Notes on redesigning a three-helix minibinder against a Jettenia cyclase/dehydrase

The target is the cyclase/dehydrase from Candidatus Jettenia, possibly one domain of it.

Target sequence: MEKIEKSIEVNVPVHLVYSQWTEFEAFPRFMGGVKEVKKLDDNRLRWRAEIRGKEVEWDARITRQTPDEVIAWVSISGIQNCGTVTFKSTDQNKTRITLIMEIESKEISGNTEDFVRVVSGQIEGDMKHFKEFIEERGEIGTETES

Starting binder: SSESSEELREYFDDVFKEMEDSLSSEEAEELKEMIDEFMENPGGFSFFSIQMLMQIFKILQELAQQ

The two are predicted to dock like this:
């Protein structure tokens, strides 16, 4: 089991950050390559993507969801992994987001240390991208409230 | 970033070299094209990008066994 953990602080209240993470069906708006995320029931999601005209689908189950605190999931099909995202209000308008992802070592192709390094760098970059995205939306929401 | 993309490309190249002997020339070309397309349009968050990548490798392994 390989574990990757990354944190970032965003200048958005925790409720707005959490709300964005629960809008699973809206993920294709900012995730390239993802064509659809469909809610199958209260705790199961189906992801659909397309590469070179081939459709790829995989399912995930939400195993824990506590408003403004945590979302945890496991893969049901495809590569065996699980993940947890936690949210902690550090100030009235600031949230620390911590993402923990665990992947079975047998699921990793190639060198394991290289895989962990590459994925950690990618996650860090994507979390910075999410920060920019949510802070733009949070600015709009803050303006509306005041 | 370009640095993260370079490291991801290098990782793919290493994995491709591990699979290359198991693939026909046509299958190897198909895998290269899928990797190139993925690198042009990554799947957003790394969590989902990695899922897509590993699904691609699984599909190609299945093709190699036909």
């Amino acid at each position: 089991m390989e574990k990757i953990e990354k944190s970032i602080e965003v200048n958005v209240p925790v409720h707005l950050v959490y709300s964005q993470w629960t809008e699973f069906e809206a993920f294709p708006r900012f995730m390239g390559g993802v064509k659809e995320v469909k809610k199958l029931d209260d705790n199961r999601l189906r992801w659909r993507a397309e590469i070179r005209g081939k459709e790829v689908e995989w399912d995930a189950r939400i195993t824990r969801q506590t408003p403004d605190e945590v979302i945890a999931w496991v893969s049901i099909s495809g590569i065996q992994n699980c993940g947890t995202v936690t949210f902690k209000s550090t100030d009235q308008n600031k949230t620390r987001i911590t993402l923990i992802m665990e992947i079975e070592s047998k699921e990793i192709s190639g060198n394991t240390e290289d895989f962990v390094r590459v994925v950690s760098g990618q996650i860090e970059g994507d979390m910075k991208h999410f920060k920019e995205f949510i802070e733009e939306r949070g600015e709009i929401g803050t303006e509306t409230e005041s | 970033s370009s640095e993260s993309s370079e490291e991801l490309r290098e990782y793919f190249d290493d994995v491709f070299k591990e699979m290359e002997d198991s693939l026909s020339s046509e299958e190897a070309e198909e895998l290269k094209e899928m990797i190139d397309e993925f690198m042009e349009n990554p799947g957003g968050f790394s969590f989902f990008s990695i899922q897509m990548l590993m699904q691609i490798f699984k599909i190609l392994q299945e093709l190699a066994q036909q």

Every structure and every effect below was worked out on a computer from predicted interfaces; nothing was tested at the bench.

The first variant carried Glu30Gln + Glu37Ser + Phe47Lys, the first two mutations in the binder's helix 2 and the third in helix 3. The starting design could not be placed on the target with any confidence, so what the old residues touched is unknown. The variant came out behind in the prediction, and the starting design stayed the working design, meaning the best so far. The new residues had no reliable placement either, so contacts can't explain the result.

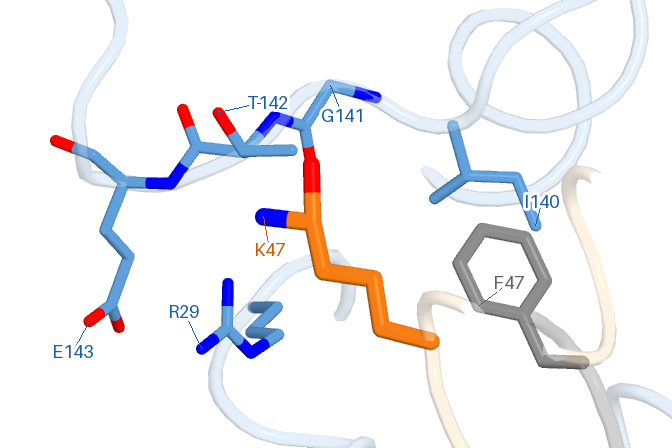
Close-up of Phe47Lys near target residues Arg29, Ile140, Gly141, Thr142 and Glu143, with the old side chain gray, the new one orange and the target's residues blue; the old binder is laid onto the new pose. Dashes in these pictures mark polar contacts in a single prediction; the text goes by what most predictions agree on, which may be fewer bonds.

Phe45Met + Gln61Arg came next, in the loop before helix 3 and within helix 3. Again, the old contacts were unknown. The pair was predicted to be harmless, no better and no worse, and was not carried forward. Met45 made only a faint contact with the target's Asp126, and Arg61 found no lasting partner.

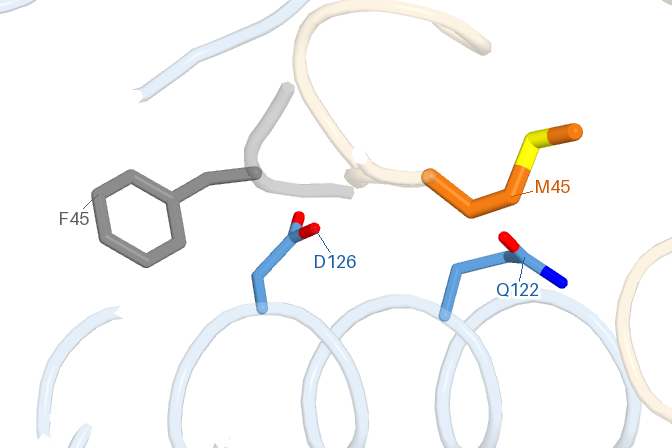
Close-up of Phe45Met with target residues Gln122 and Asp126, the old binder laid onto the new pose.

Another variant of the starting design combined Glu7Trp in helix 1 with Ser46Phe at the start of helix 3. Neither old residue had a trustworthy position. This one ranked lower, and the working design stood. Two large aromatic side chains did not produce a reliable placement, and the model doesn't show why.

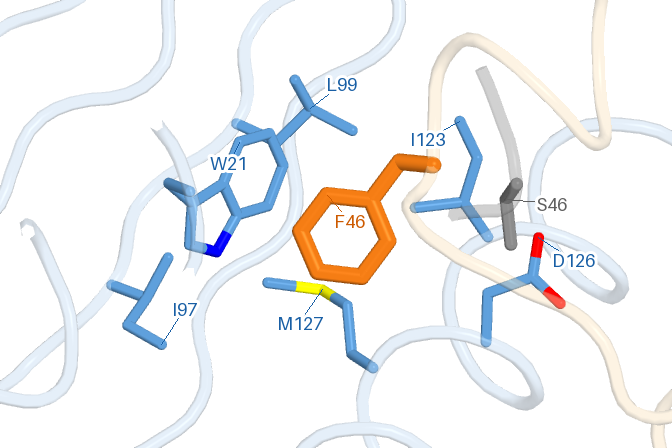
Close-up of Ser46Phe with target residues Trp21, Ile97, Leu99, Ile123, Asp126 and Met127, the old binder laid onto the new pose.

Gly44Met + Ser49Arg + Met54Leu changed the loop and two helix 3 positions, still with no dependable earlier contacts to compare. The variant came out ahead in the prediction and became the working design. Met44 now sat among the target's Phe30, His129, Phe130 and Phe133, Arg49 formed a salt bridge with Asp126 and a hydrogen bond to Gln122, and Leu54 rested against Ile79, Asn81 and Phe115. Greasy side chains on a greasy patch, plus a positive charge facing a negative one, probably helped, though the three shares can't be separated.

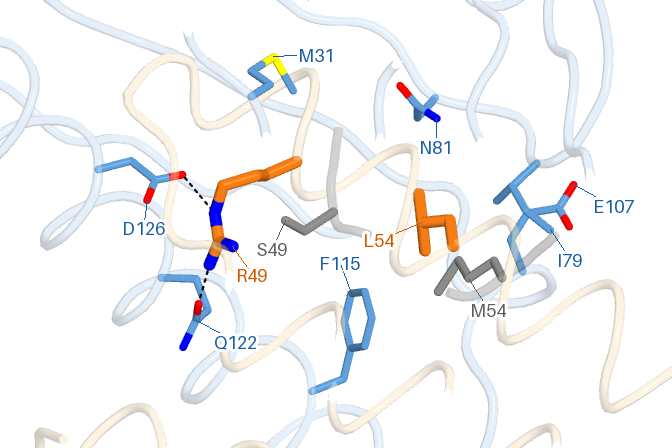
Close-up of Ser49Arg and Met54Leu with target residues Met31, Ile79, Asn81, Glu107, Phe115, Gln122 and Asp126.

On that design, Ser5Tyr + Leu53Ile altered two residues with little to do at the interface: Ser5 grazed the target's Gln122 and Leu53 grazed Val119. The pair was nonetheless predicted to be harmful, and the working design was kept. The binder could no longer be placed with confidence, and such slight contacts don't account for that.

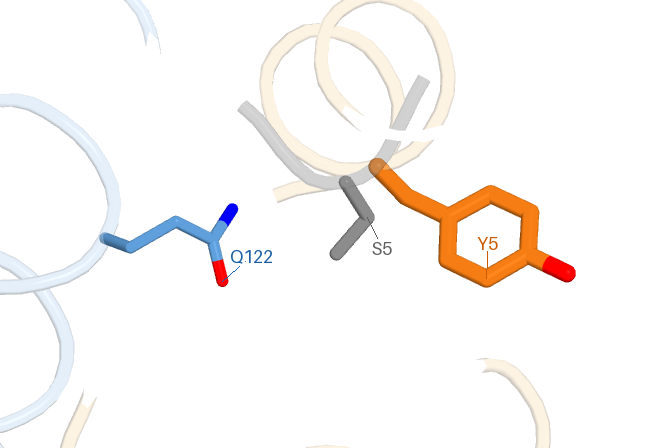
Close-up of Ser5Tyr with target residue Gln122.

Glu7Gly + Phe48Ile followed. Glu7, in helix 1, had a salt bridge with the target's Arg117, while Phe48, in helix 3, lay against Phe27, Met31 and Trp47. The variant ranked higher and became the working design, even though the salt bridge was gone and Gly7 only grazed Val118. Ile48 kept all three of its predecessor's partners and added Trp58. A smaller greasy side chain may simply suit that pocket, but the two mutations were not tested apart.

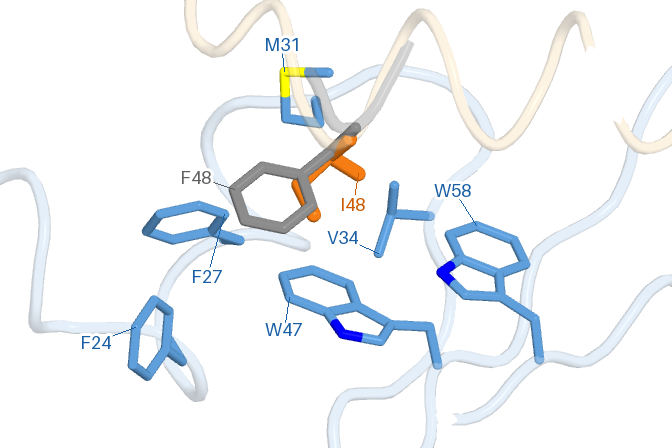
Close-up of Phe48Ile with target residues Phe24, Phe27, Met31, Val34, Trp47 and Trp58.

Phe45Tyr + Arg49Thr went to two busy positions. Phe45 was nestled among the target's Gln20, Trp21, Phe27, Met31 and Phe130; Arg49 touched Met31, hydrogen-bonded to Gln122 and held its salt bridge with Asp126. The variant fell far behind in the prediction, with its placement lost, so the working design was unchanged. Threonine has no charge to offer Asp126, a likely contributor, though Tyr45 may share the blame.

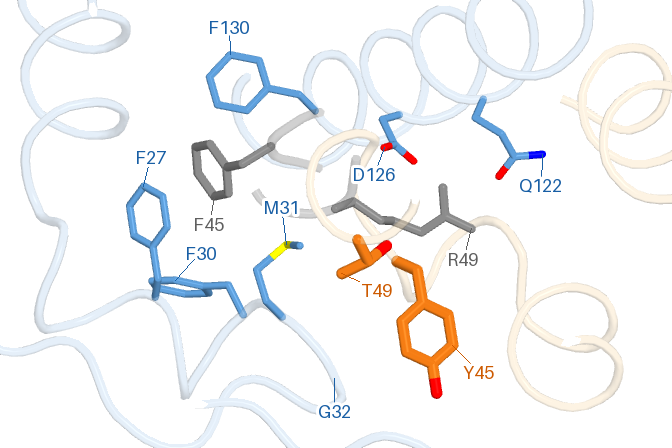
Close-up of Phe45Tyr and Arg49Thr with target residues Phe27, Phe30, Met31, Gly32, Gln122, Asp126 and Phe130, the variant laid onto the earlier design's pose.

Ser4Asn + Leu8His + Glu30Arg touched two helices. Ser4 lightly met the target's Gly121 and Gln122, Leu8 sat on Val118, and Glu30 came near Lys54. Together the mutations were predicted to be very harmful, and the working design stayed. No reliable placement remained. Arg30 would bring a positive charge towards the positive Lys54, which may have hurt, but the other two changes can't be cleared.

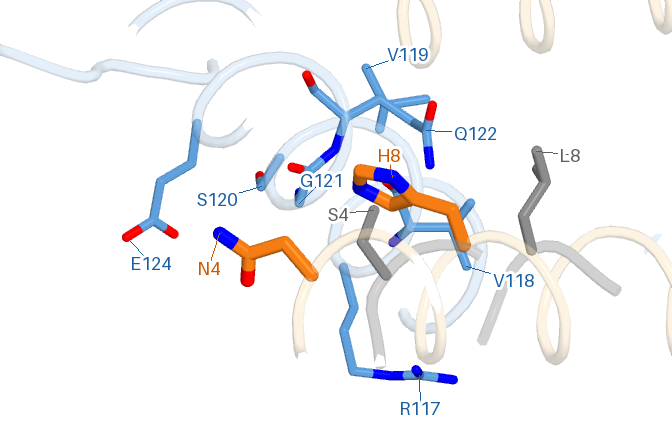
Close-up of Ser4Asn and Leu8His with target residues Arg117, Val118, Val119, Ser120, Gly121, Gln122 and Glu124, the variant laid onto the earlier design's pose.

Glu33Ala + Ser46Gly trimmed two side chains. Glu33, in helix 2, had a salt bridge with the target's Arg52, and Ser46 leaned on Ile123 and Asp126. The trimmed variant came out ahead and became the working design. Ala33 still touched Arg52, and the binder's Glu30 now formed a salt bridge with that same arginine, which may have made up for the lost charge. Gly46 kept only light contacts, with Leu99, Ile123 and Asp126.

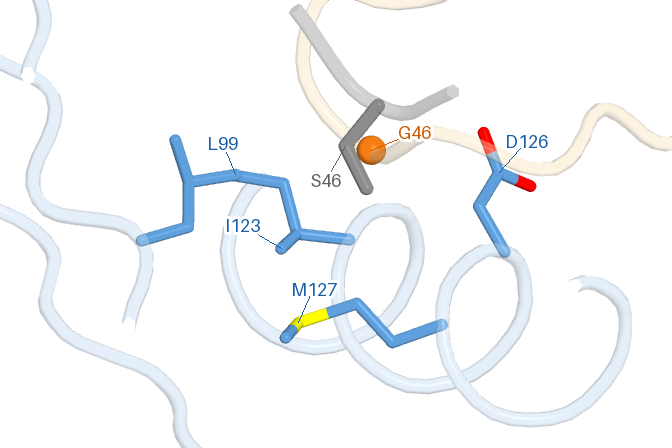
Close-up of Ser46Gly with target residues Leu99, Ile123, Asp126 and Met127.

Phe47Pro + Phe57Leu replaced two aromatic residues of helix 3. Phe47 had been against the target's Trp21 and Trp73, and Phe57 against Ile108 and Phe115. This variant ranked higher and was carried forward as the working design. Pro47 held both tryptophans and reached Leu99, while Leu57 kept Phe115 but let go of Ile108. Smaller greasy residues seem to be enough at these two spots, taken as a pair.

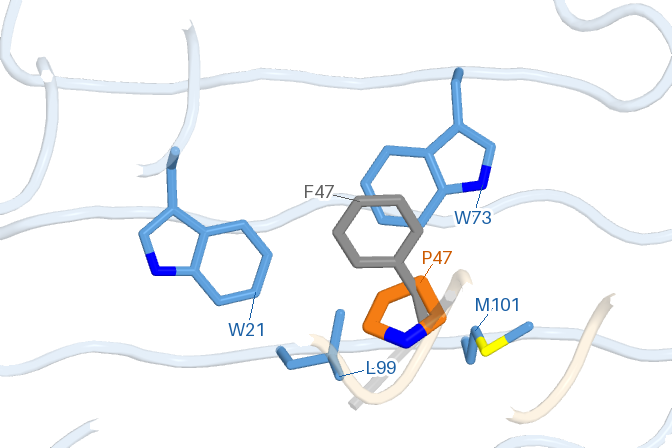
Close-up of Phe47Pro with target residues Trp21, Trp73, Leu99 and Met101.

Glu40Asn + Ile50Thr + Met52Leu was then tried. Glu40 had no lasting contact; Ile50 sat against the target's Met101, Val119 and Ile123; Met52 touched Gly33, Ala49, Ile51 and Trp58. The variant was predicted to be harmful and was dropped. Thr50 lost Ile123, and Leu52 kept only Trp58. Putting a more polar residue on a greasy patch is one plausible cause, not an isolated one.

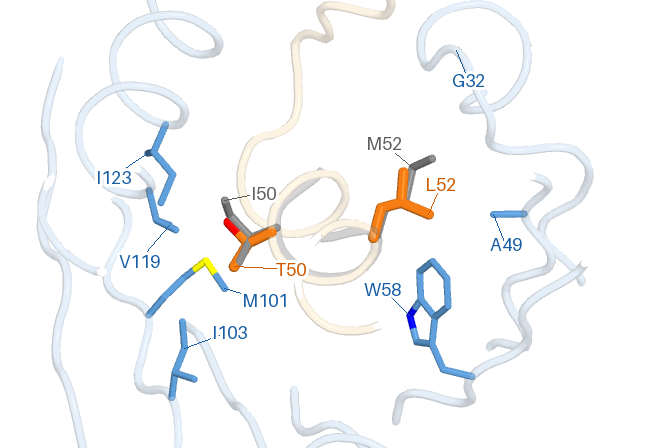
Close-up of Ile50Thr and Met52Leu with target residues Gly32, Ala49, Trp58, Met101, Ile103, Val119 and Ile123.

Ser4Ala + Met52Leu revisited position 52. Ser4 touched the target's Gly121 and hydrogen-bonded to Gln122, and Met52 had the same four partners as before. The outcome was level with the working design, which was kept. Ala4 still reached Gln122 through a hydrogen bond from its own backbone, which may be why losing the serine side chain cost so little. Leu52 again kept only Trp58.

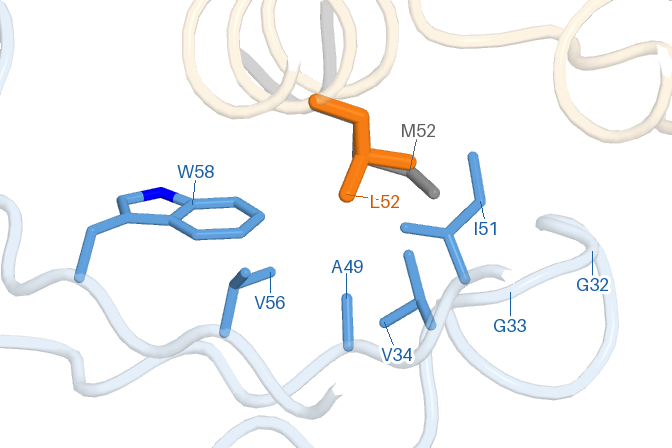
Close-up of Met52Leu with target residues Gly32, Gly33, Val34, Ala49, Ile51, Val56 and Trp58.

Arg49Ser + Leu54Ile came back to Arg49, with its salt bridge to the target's Asp126 and hydrogen bond to Gln122, and to Leu54, which lay on Ile79, Asn81 and Ile103. The result was far behind the working design, which remained in place, and the binder lost its confident placement. Serine, like threonine, can't pair with the charge on Asp126, the likelier weakness given how mild a swap leucine to isoleucine is.

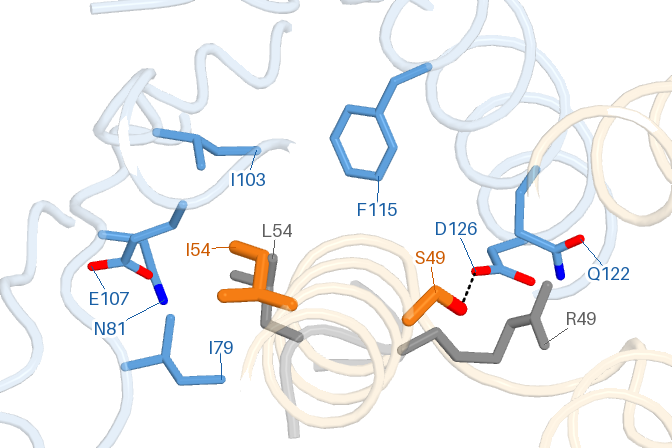
Close-up of Arg49Ser and Leu54Ile with target residues Ile79, Asn81, Glu107, Phe115, Gln122 and Asp126.

Met34Gln + Gln51Ile swapped polarity in both directions. Met34, in helix 2, sat on the target's Ile51 and Arg52; Gln51, in helix 3, lay on Trp58 and hydrogen-bonded to Asn81. The variant ranked far lower and was not kept. Gln34 held the same partners, while Ile51 touched Trp58, Ile79 and Asn81 without the hydrogen bond. Losing that polar link may be part of the cost, though Gln34 isn't ruled out.

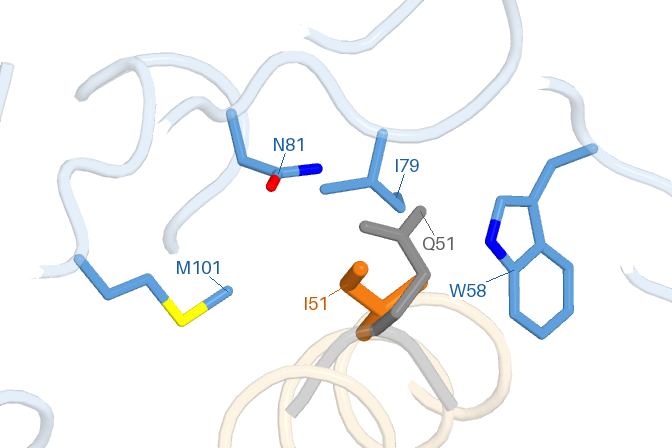
Close-up of Gln51Ile with target residues Trp58, Ile79, Asn81 and Met101.

Glu30Val + Leu57Pro hit the salt bridge between Glu30 and the target's Arg52, and the contact between Leu57 and Phe115. It was predicted to be very harmful, so the working design stood. Neither new residue had a steady contact. Valine can't answer the arginine's charge, which probably contributed, alongside whatever the proline did.

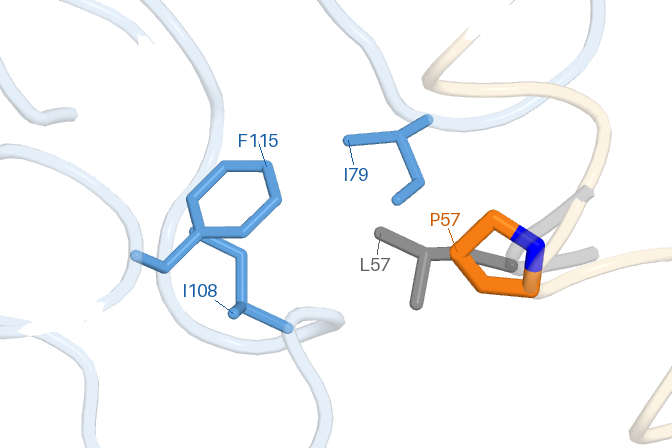
Close-up of Leu57Pro with target residues Ile79, Ile108 and Phe115.

Gly46Tyr + Met52Leu put bulk where Gly46 only skimmed the target's Ile123 and Asp126, and changed Met52 with its four partners once more. The variant came out behind and was set aside. Yet Tyr46 touched Trp21, Leu99, Ile123, Asp126 and Met127, and Leu52 kept Ile51 and Trp58. The added contacts don't explain the drop.

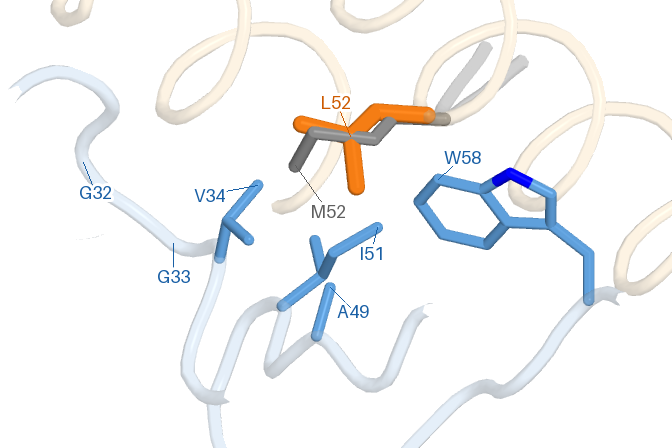
Close-up of Met52Leu with target residues Gly32, Gly33, Val34, Ala49, Ile51 and Trp58.

Tyr11Val + Met44Arg took on Tyr11, whose side chain hydrogen-bonded to the backbone of the target's Ser109 and which lay on Gly110, Asp114 and Phe115, and Met44, still among Phe30, His129, Phe130 and Phe133. It ranked far lower, with no reliable placement, and the working design was kept. A charged arginine is a poor match for a cluster of phenylalanines, and valine can't make tyrosine's side-chain hydrogen bond; either could be responsible.

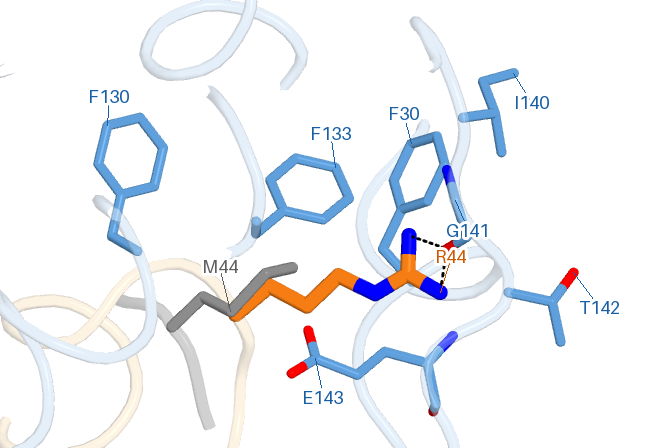
Close-up of Met44Arg with target residues Phe30, Phe130, Phe133, Ile140, Gly141, Thr142 and Glu143.

Phe45Trp + Lys58Phe enlarged two side chains. Phe45 was in contact with the target's Trp21, Phe27, Met31 and Phe130, and Lys58 grazed Gly78. The variant was predicted to be harmful and was not adopted. Trp45 kept its partners and added Gln20, and Phe58 lay on Gly78 and Ile79, but Glu30 lost its salt bridge with Arg52. That loss might matter; the gains at the mutated sites clearly don't explain the result.

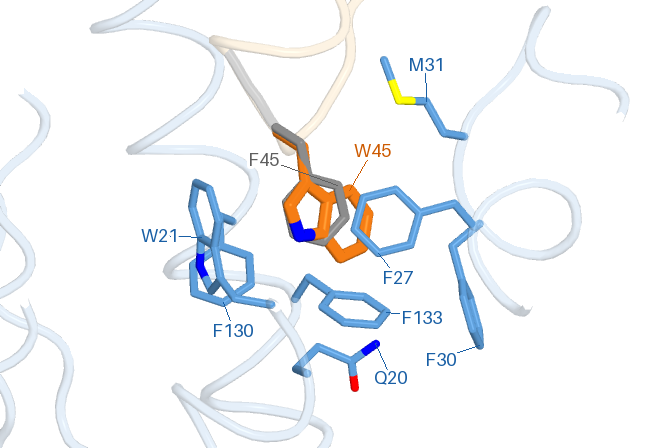
Close-up of Phe45Trp with target residues Gln20, Trp21, Phe27, Phe30, Met31, Phe130 and Phe133.

Tyr11Asn + Arg49Gln removed Tyr11, with its hydrogen bond to the backbone of the target's Ser109, and Arg49, with its salt bridge to Asp126. The prediction put it far behind the working design, again without a confident placement. Glutamine is polar but uncharged, so the pairing with Asp126 would be lost, a likely factor next to the missing tyrosine ring.

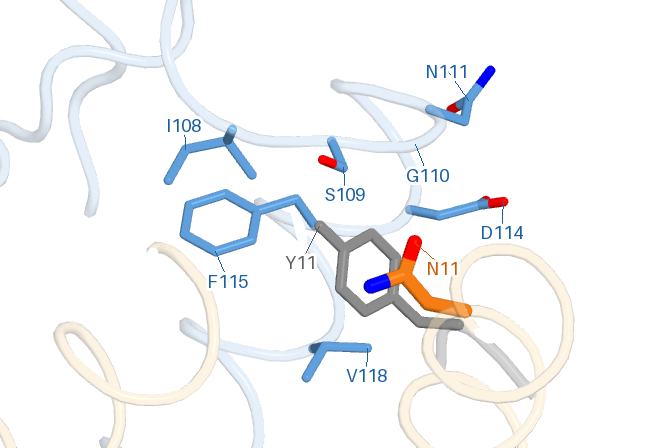
Close-up of Tyr11Asn with target residues Ile108, Ser109, Gly110, Asn111, Asp114, Phe115 and Val118, the variant laid onto the earlier design's pose.

The best design overall was therefore the one that gained Phe47Pro + Phe57Leu, on top of Gly44Met, Ser49Arg, Met54Leu, Glu7Gly, Phe48Ile, Glu33Ala and Ser46Gly. It is predicted to be far ahead of the starting design, with a confidently modelled interface.

Final design: SSESSEGLREYFDDVFKEMEDSLSSEEAEELKAMIDEFMENPGMFGPIRIQMLLQILKILQELAQQ

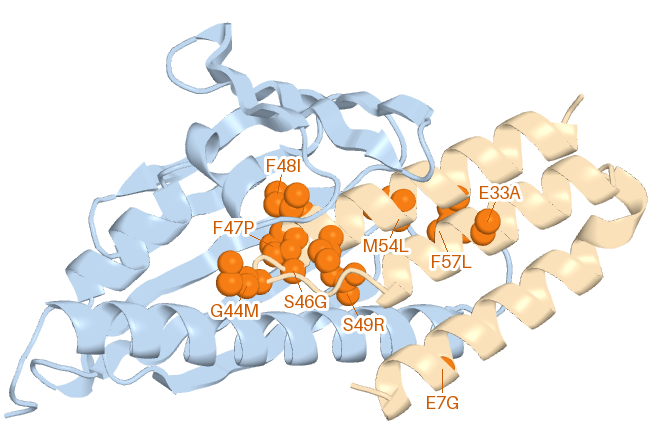
The whole final complex, target pale blue and binder pale orange, with side chains that differ from the start shown as orange spheres.

As for what this target wants, the predictions favor a positive charge at binder position 49, facing the target's Asp126 and Gln122. Threonine, serine and glutamine there all fell far behind, though always alongside another mutation. They also favor a greasy, uncharged residue at 44, among Phe30, Phe130 and Phe133, and phenylalanine at 45, where tyrosine and tryptophan both did worse in company.

Along helix 3, compact greasy residues at 47, 48, 50, 54 and 57 suit the target's greasy surface, with Gln51 as a polar exception beside Asn81. Met52 looks adaptable: leucine was level in one pairing and behind in two other combinations. Position 46 seems best left small.

On the other helices, keep Tyr11 for Ser109 and Phe115, Leu8 for Val118, and a negative charge at 30 for Arg52. Avoid uncharged or positive residues at 30, and don't count on extra bulk: Tyr46 and Trp45 both gained contacts in variants that ranked lower. One open question is Asp14, which sits near the target's Asp114, a like charge that no variant addressed. Most mutations were tested in groups, so these are leanings, not proofs.